# Antibody replacements against PTS ascorbate transporter subunit IIB

The target is bacterial PTS ascorbate transporter subunit IIB: MKILTVCGLGMGSSLILKMNVEAVLKQHGIQASVEHMDVSSAASANADVVITNAELVDNLKHLSCPVVVVNNYIDNAEITAALTQAKILPAGEPS

The starting Fv, with its heavy (H:) and light (L:) chains each numbered sequentially: VH: DVQLQESGPGLVKPSQSLSLTCSVTGYSITSFFARSWIRQFPGNKLEWMGYINPFGNVTFNPSLKSRFSITRDTSKNQFFLKLNSVTTEDTATYYCTRDGNFPQPPLFWGQGTSVTVSS VL: DIQLTQTTSSLSASLGDRVTISCRASQDDPDTFNWYQQKPDGTVKLLIYYKKSLQSGVPSRFTASGSGRDYSLAISNLEQEDIATYFCQQDYGWLETFGGGTKLEIK

The predicted pose of the binder on its target:
Amino acid sequence: MKILTVCGLGMGSSLILKMNVEAVLKQHGIQASVEHMDVSSAASANADVVITNAELVDNLKHLSCPVVVVNNYIDNAEITAALTQAKILPAGEPS
Amino acid sequence: DVQLQESGPGLVKPSQSLSLTCSVTGYSITSFFARSWIRQFPGNKLEWMGYINPFGNVTFNPSLKSRFSITRDTSKNQFFLKLNSVTTEDTATYYCTRDGNFPQPPLFWGQGTSVTVSS
Amino acid sequence: DIQLTQTTSSLSASLGDRVTISCRASQDDPDTFNWYQQKPDGTVKLLIYYKKSLQSGVPSRFTASGSGRDYSLAISNLEQEDIATYFCQQDYGWLETFGGGTKLEIK
């Protein structure tokens, strides 16, 4: 599974998101290749899943893979919830 | 254009199995979008039946008590519903769906197929 | 038990009116609250997702509000095409639930 983390031009924040996504996936035992890039490079990229923020979804909605929105790239609870609700991570019934 | 279309028998007898097909065009079912079956009872109540995730794992509504399964045939770009041991309470319109980009929930819906369970 | 309640099953209004459709959740889900429109022909359309985000192609006269367990869909300047049944929906990842629907008729 190939995941791209995406930020705006000149932002560099997609690397931070990559590191946090890798940590969340490792905690859940999911193996994936995670790469980071800016929105201009991501628009022509091939991936199984793209993770970005709400401001960039329209630039990436033409892709043939799901785009998962995370607004706070350092919030691992938000990242985990988004990946779970996107059905990428397994969901547990909260008992 | 992503399109989903349900097909299958309109009439099934009690205690038999219901089998429905969702045919997908404009998009590959091997992509990482989640896909669901949702049904609508007489009286308009909608019930999510379950989804198949990108890895092929199925999550069920507990109300179906393991009577429900989803499978897929990637060579035909189709996924399937099987509901065992049907009763008249399974009479509904059945929809197949695909999720949008997160946080979008089921975005693409088929036109629905009506199923009556009757003797 | 996880459920969504739309206490108003039907309502009637005039062209140009503003109406509000209410939905109460039994559980708080901070981000996954959605609204659907079902036309009389059975066509289902996503209107609002993630509490307040307007789906592409949906007129701006549709708005959503709410927090905690109480949510509303507002439709301003009603048009004939708004004749439909409206459903709220939540997605917990392991369970998706719908409200019972509110049928809108225009006099």

Every structure and change in binding below is a computational prediction, and none has been measured.

## 1. H:F33H

Carrying H:F33H, the binder is predicted to bind more weakly than the starting design, which remains the baseline. H:Phe33 in CDR-H1 rests against target Cys65 and Pro66. The variant, with its smaller, more polar histidine, cannot be placed reliably, so lost nonpolar packing is only a possible cause.

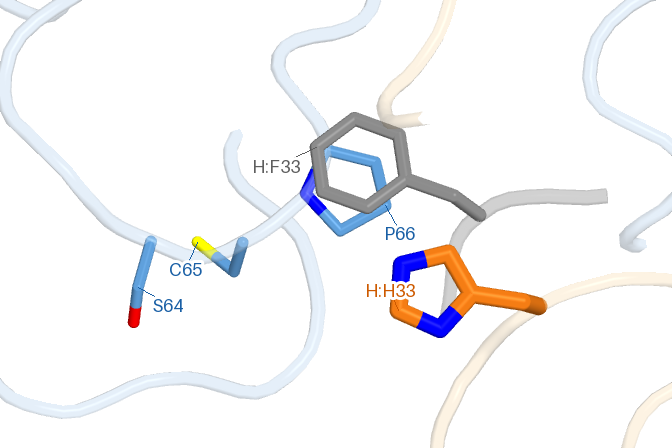
H:F33H, with the old side chain in gray, the new one in orange, and target Ser64, Cys65 and Pro66 in blue. In every panel, a dashed line is a polar contact in that particular model; the discussion ignores those that don't recur across predictions.

## 2. H:A34E

Evaluated against the baseline, H:A34E greatly hurts predicted binding and is dropped. H:Ala34 in CDR-H1 touches target Lys87, and the glutamate variant has no dependable pose. An acid beside a lysine sounds attractive, but H:Asp99, L:Asp91 and L:Glu96 already pair with this one. Another carboxylate may crowd the site and repel its neighbors.

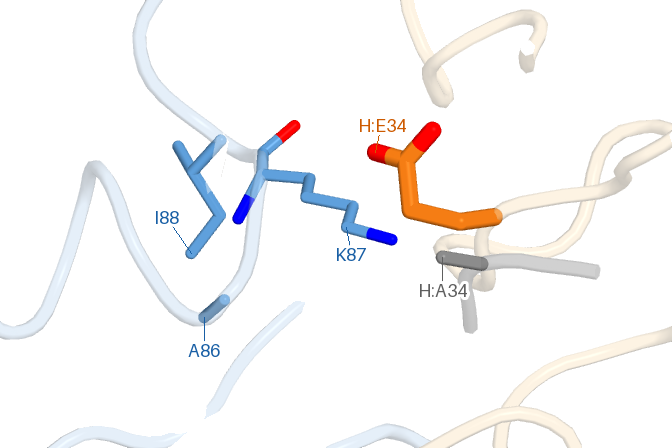
H:A34E beside target Ala86, Lys87 and Ile88.

## 3. H:Q104H and L:T32S

If H:Q104H and L:T32S are applied together, predicted binding rises sharply, and this variant becomes the baseline. H:Gln104 in CDR-H3 has no lasting target contact, whereas histidine hydrogen-bonds to the backbone of target Val67 and lies against Val68 and Ala86. In CDR-L1, both L:Thr32 and L:Ser32 merely graze target Gln85.

Nearby, H:Asn101 gains hydrogen bonds to the target backbone at Lys61 and Leu63, and takes over the main-chain bond to Val67 from H:Phe102. H:Tyr27 loses its bond to target Ser64, and H:Phe32 its contact with target Val49. Histidine, able both to pack and to bond to a strand, is the likelier contributor, but this variant does not separate the replacements.

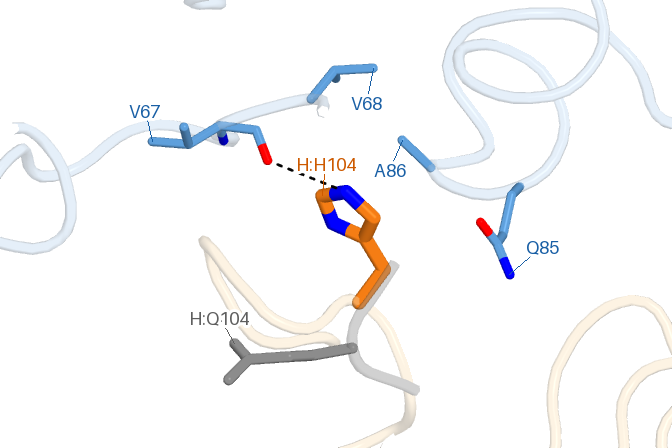
H:Q104H with target Val67, Val68, Gln85 and Ala86.

## 4. H:F33H

When H:F33H is introduced into the new baseline, predicted binding improves, and the replacement is kept. Histidine still meets target Cys65 and Pro66 but gives up the contact that phenylalanine now makes with Ser64. H:Phe32 regains target Val49, H:Asn53 bonds to the backbone of target Lys87, and H:Asn101 settles against target Cys65.

The same replacement is unfavorable in variant 1. The smaller ring may suit only the rearranged interface, a reminder that a result belongs to the background in which it is obtained.

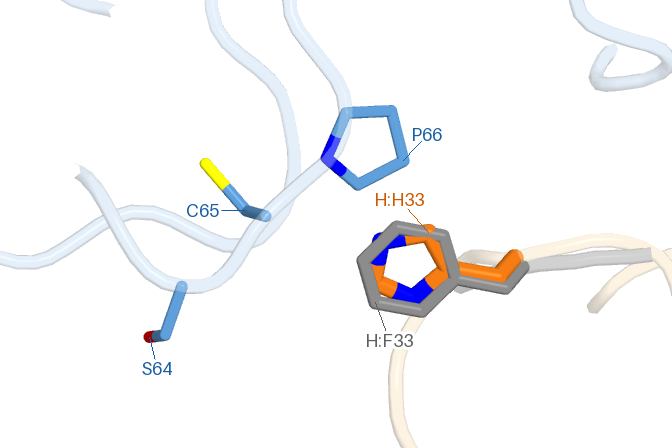
H:F33H next to target Ser64, Cys65 and Pro66.

## 5. H:H104V

With H:H104V, the modelled interaction is far weaker than the baseline's, so histidine stays. Valine loses the hydrogen bond to target Val67 and the packing against Val68, Gln85 and Ala86. The pose shifts: H:His33 leaves target Cys65 and Pro66, while H:Asn101 trades its bond to target Leu63 for one to Ser64. A short side chain that cannot hydrogen-bond apparently fails to anchor CDR-H3.

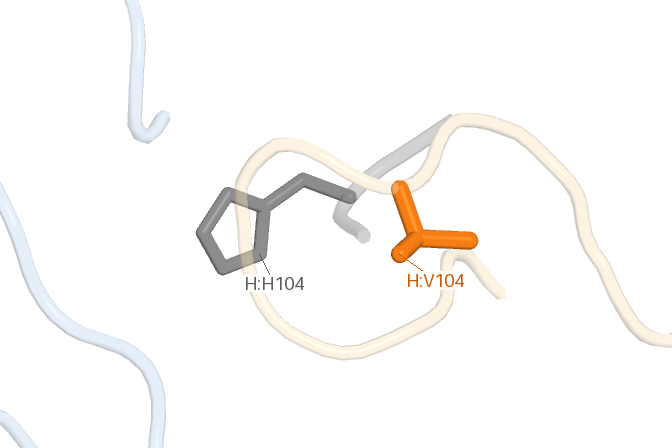
H:H104V, with the old binder laid onto the new pose and no target residue near enough to draw.

## 6. H:P103I and L:D91N

Assessed together, H:P103I and L:D91N badly hurt predicted binding, and neither is kept. Neither proline nor isoleucine at this CDR-H3 position holds a target contact. In CDR-L3, L:Asp91 no longer engages the target steadily, and asparagine only brushes target Lys87.

The losses appear elsewhere: the hydrogen bonds from H:His104 to target Val67 and from L:Asp31 to target Gln85, and the contact of L:Trp94 with target Glu93. Losing proline's rigidity or the charge near the lysine could be responsible.

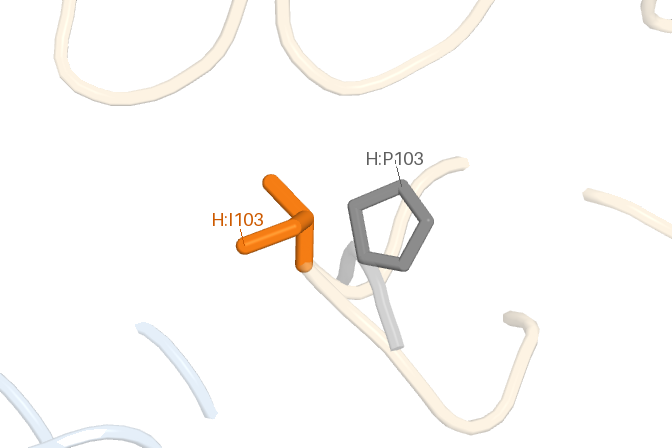
H:P103I, with no target residue close enough to draw.

## 7. H:N53M and H:D99W

If H:N53M and H:D99W are applied, binding is expected to fall steeply, so the baseline stands. H:Asn53 in CDR-H2 bonds to the backbone of target Lys87, and H:Asp99 in CDR-H3 forms a salt bridge with its side chain. No trustworthy pose emerges for the variant. Exchanging the lysine's charge partner for a bulky ring is a plausible cause, though methionine's share is unknown.

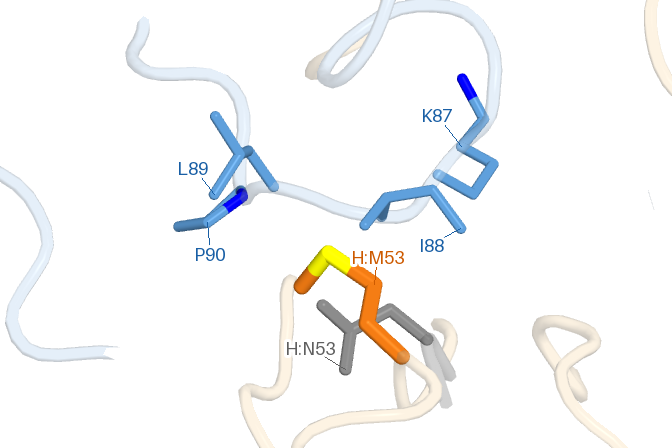
H:N53M near target Lys87, Ile88, Leu89 and Pro90.

## 8. H:Y51K and H:D99E

When H:Y51K and H:D99E enter the baseline, predicted binding is severely weakened, and both are discarded. H:Tyr51 in CDR-H2 lies against target Lys87, the partner of H:Asp99. The variant's placement is uncertain. The new lysine could repel the target's, and glutamate, though still acidic, could be too long for the salt bridge.

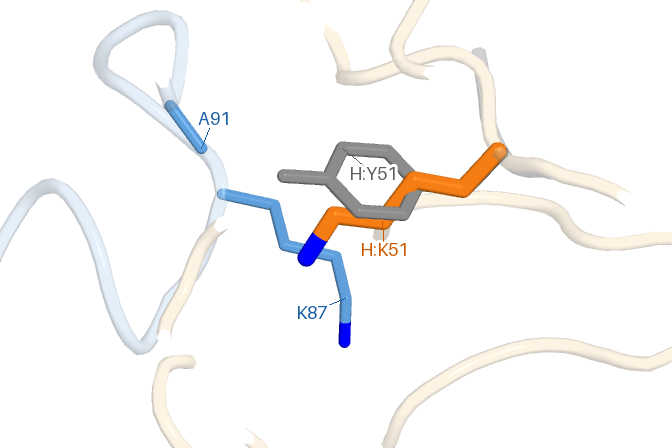
H:Y51K with target Lys87 and Ala91, the variant laid onto the earlier design's pose.

## 9. H:H33Y

Carrying H:H33Y, the binder forms a weaker predicted interaction, and histidine is retained. Tyrosine keeps the packing against target Cys65 and Pro66 and adds hydrogen bonds to the backbone of Ser64 and Cys65. However, the contacts that H:Phe32, H:Asn53 and H:Asn101 gain in variant 4 all disappear. Like phenylalanine in this background, the larger ring may keep its neighbors from settling.

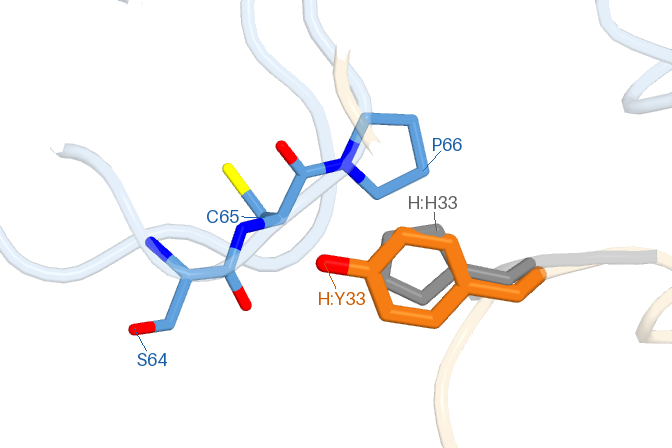
H:H33Y beside target Ser64, Cys65 and Pro66.

## 10. L:S32Y

On evaluation, L:S32Y hurts computed binding and is set aside. Tyrosine packs against target Gln85, which serine scarcely reaches, but the backbone of L:Asp31 loses its hydrogen bond to that glutamine. H:Asn53 also loses its bond to target Lys87. The added bulk may displace polar contacts worth more than the new packing.

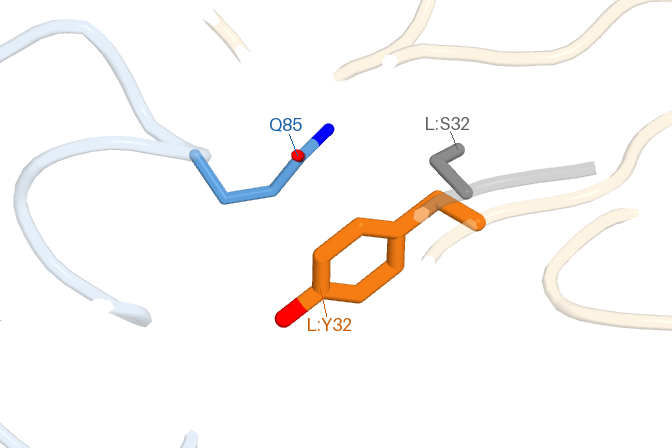
L:S32Y with target Gln85.

## 11. H:F55L

If H:F55L is applied, predicted binding stays about level, and the baseline is unchanged. H:Phe55 in CDR-H2 covers a nonpolar patch of target Met1, Ile30 and Ile88. Leucine reaches only Ile30, suggesting that full coverage of the patch is dispensable.

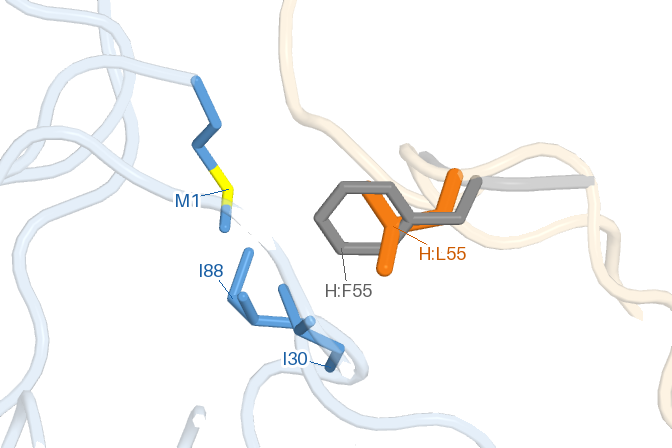
H:F55L with target Met1, Ile30 and Ile88.

## 12. H:N53R

When H:N53R is introduced, modelled binding is essentially unchanged, so asparagine stays. Arginine preserves the bond to the backbone of target Lys87, adds one to Ile88 and leans on Pro90. L:Asp91 also recovers its salt bridge to target Lys87. The contacts do not explain why these additions bring no gain.

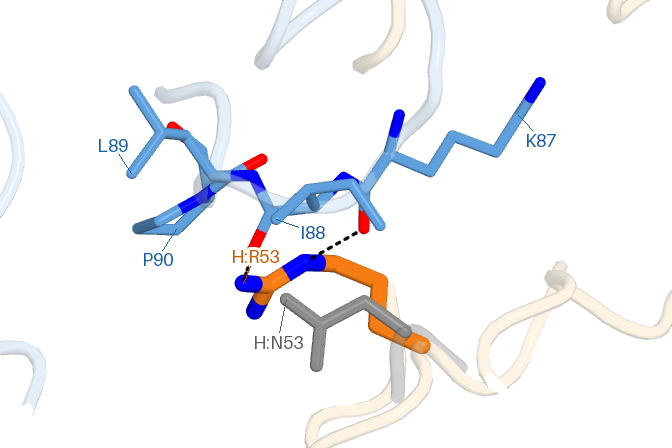
H:N53R alongside target Lys87, Ile88, Leu89 and Pro90.

## 13. H:F55M

With H:F55M, the predicted interaction roughly matches the baseline's, and the replacement is not adopted. Methionine keeps target Met1 but loses Ile30 and Ile88, while H:Asn53 gains packing against target Lys87. Together with the leucine variant, this suggests that a sizeable hydrophobic side chain suffices here.

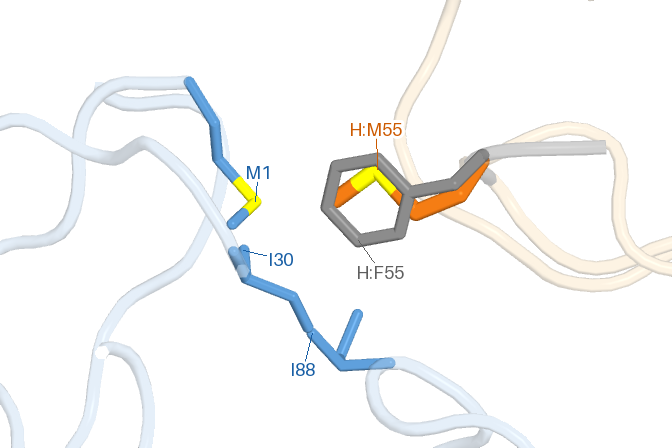
H:F55M near target Met1, Ile30 and Ile88.

## 14. H:Y51G

Tested on the baseline, H:Y51G hurts predicted binding and is rejected. Glycine has no side chain to replace the ring against target Lys87. L:Trp94 leaves target Glu93 to touch Lys87 and bond to the Leu89 backbone, and H:Asn57 picks up target Pro90. These adjustments seem unable to make up for the tyrosine's support of the lysine.

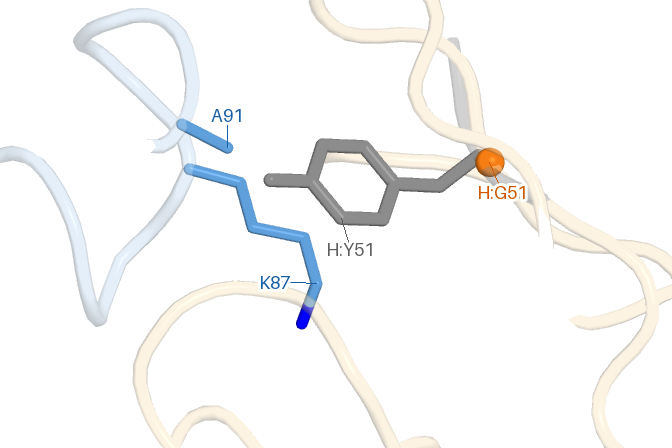
H:Y51G with target Lys87 and Ala91.

## 15. H:F102L

If H:F102L is applied, computed binding drops sharply, so phenylalanine remains. H:Phe102 in CDR-H3 sits against target Val57 and Val69, and the leucine variant cannot be positioned with confidence. Hydrophobicity alone appears insufficient: unlike at H:Phe55, the ring's reach or flat shape probably matters.

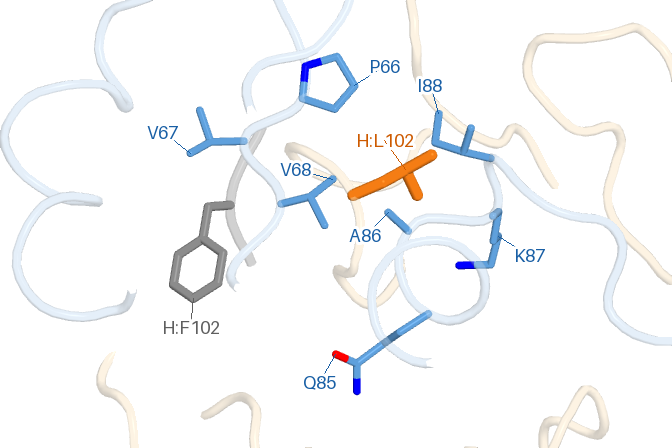
H:F102L laid onto the earlier design's pose, with target Pro66 to Val68 and Gln85 to Ile88.

## 16. H:N101S

When H:N101S is introduced into CDR-H3, predicted binding hardly moves, and the baseline stands. Serine keeps the hydrogen bond to the backbone of target Leu63 and the main-chain pairing with Val67, and replaces packing against Cys65 with a hydrogen bond. Either small polar residue seems adequate. H:Asn53 loses its bond to target Lys87, suggesting that this bond is not decisive alone.

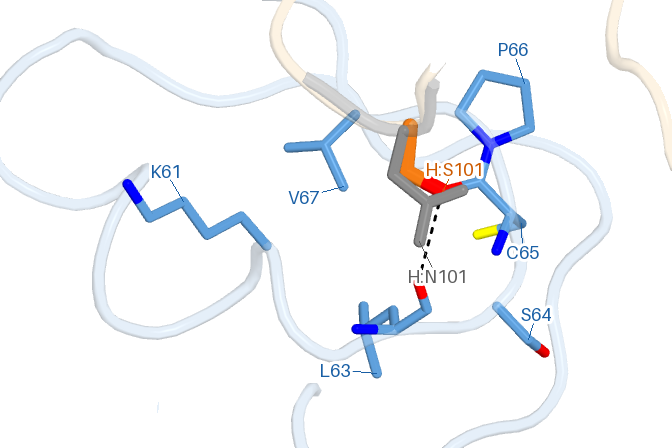
H:N101S with target Lys61 and Leu63 to Val67.

## 17. H:F60M

Carrying H:F60M, the binder is expected to bind about as well as the baseline, which is retained. Neither residue at this CDR-H2 position makes a persistent target contact, which probably accounts for the indifference.

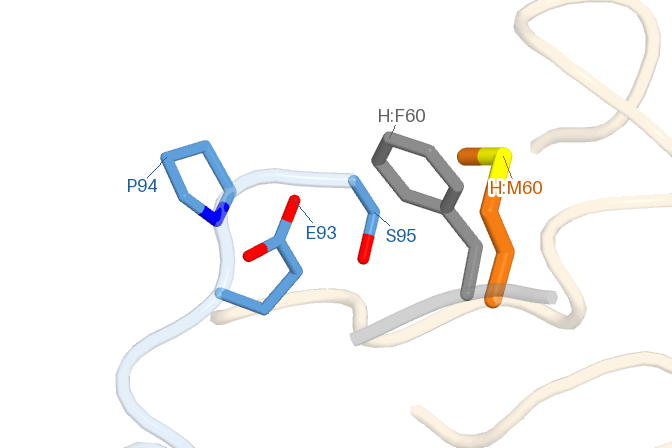
H:F60M with target Glu93, Pro94 and Ser95.

## 18. L:W94Y

Evaluated against the baseline, L:W94Y helps predicted binding and is kept. L:Trp94 in CDR-L3 lies against target Ala91 and Glu93. Tyrosine preserves both contacts, adds target Pro94, and forms a main-chain hydrogen bond with target Gly92. Because that bond does not involve the hydroxyl, the smaller ring may help by letting the loop approach the target's tail.

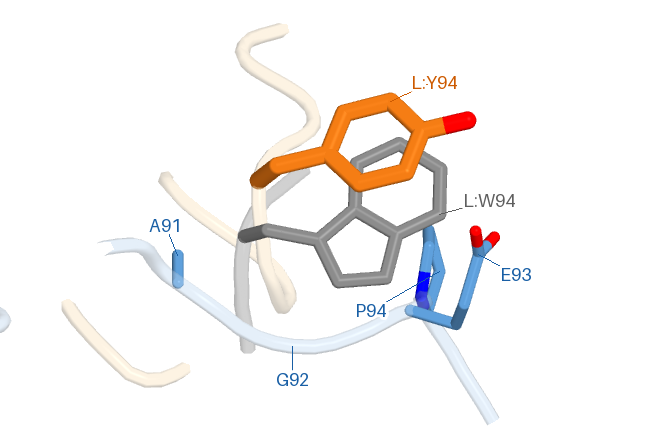
L:W94Y beside target Ala91, Gly92, Glu93 and Pro94.

## The resulting design

The best design carries H:F33H, H:Q104H, L:T32S and L:W94Y. It has a confidently modelled interface and is predicted to bind far better than the start.

Its sequence is: VH: DVQLQESGPGLVKPSQSLSLTCSVTGYSITSFHARSWIRQFPGNKLEWMGYINPFGNVTFNPSLKSRFSITRDTSKNQFFLKLNSVTTEDTATYYCTRDGNFPHPPLFWGQGTSVTVSS VL: DIQLTQTTSSLSASLGDRVTISCRASQDDPDSFNWYQQKPDGTVKLLIYYKKSLQSGVPSRFTASGSGRDYSLAISNLEQEDIATYFCQQDYGYLETFGGGTKLEIK

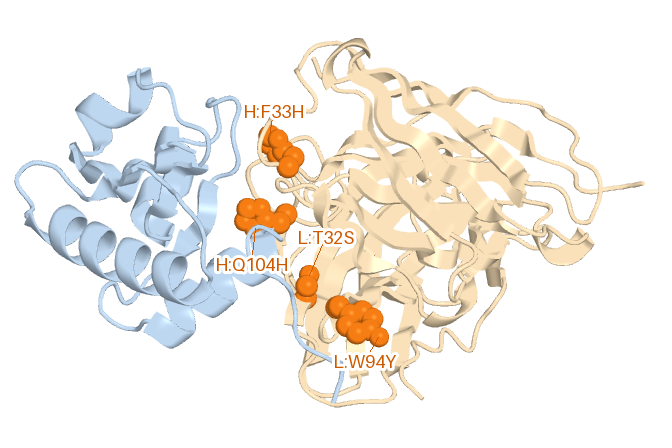
The whole final complex, with the target in pale blue, the binder in pale orange, and side chains that differ from the start as orange spheres.

## What this target wants from a binder

The predictions favor a CDR-H3 that hydrogen-bonds to the target backbone from Leu63 to Val67 and covers the nearby valines. That calls for a small polar residue such as H:Asn101 or serine, an aromatic ring at H:Phe102, and the combined packing and hydrogen bonding of H:His104.

Around target Lys87, they favor the acids H:Asp99 and L:Glu96, the ring of H:Tyr51, and the small, neutral H:Ala34. L:Tyr94 suits the target's C-terminal tail, and H:His33 suits target Cys65 and Pro66 once H:Q104H and L:T32S are present. There is more freedom at H:Phe55, which tolerates leucine or methionine, and at H:Asn53, which tolerates arginine.

The predictions argue against an acid at H:Ala34, against removing the rings of H:Tyr51, H:Phe102 or H:His104, and against tyrosine at H:His33 or L:Ser32. H:Asp99, H:Pro103 and L:Asp91 are also safest left alone, although that evidence comes only from paired replacements. A new contact is best judged by what it costs the rest of the interface.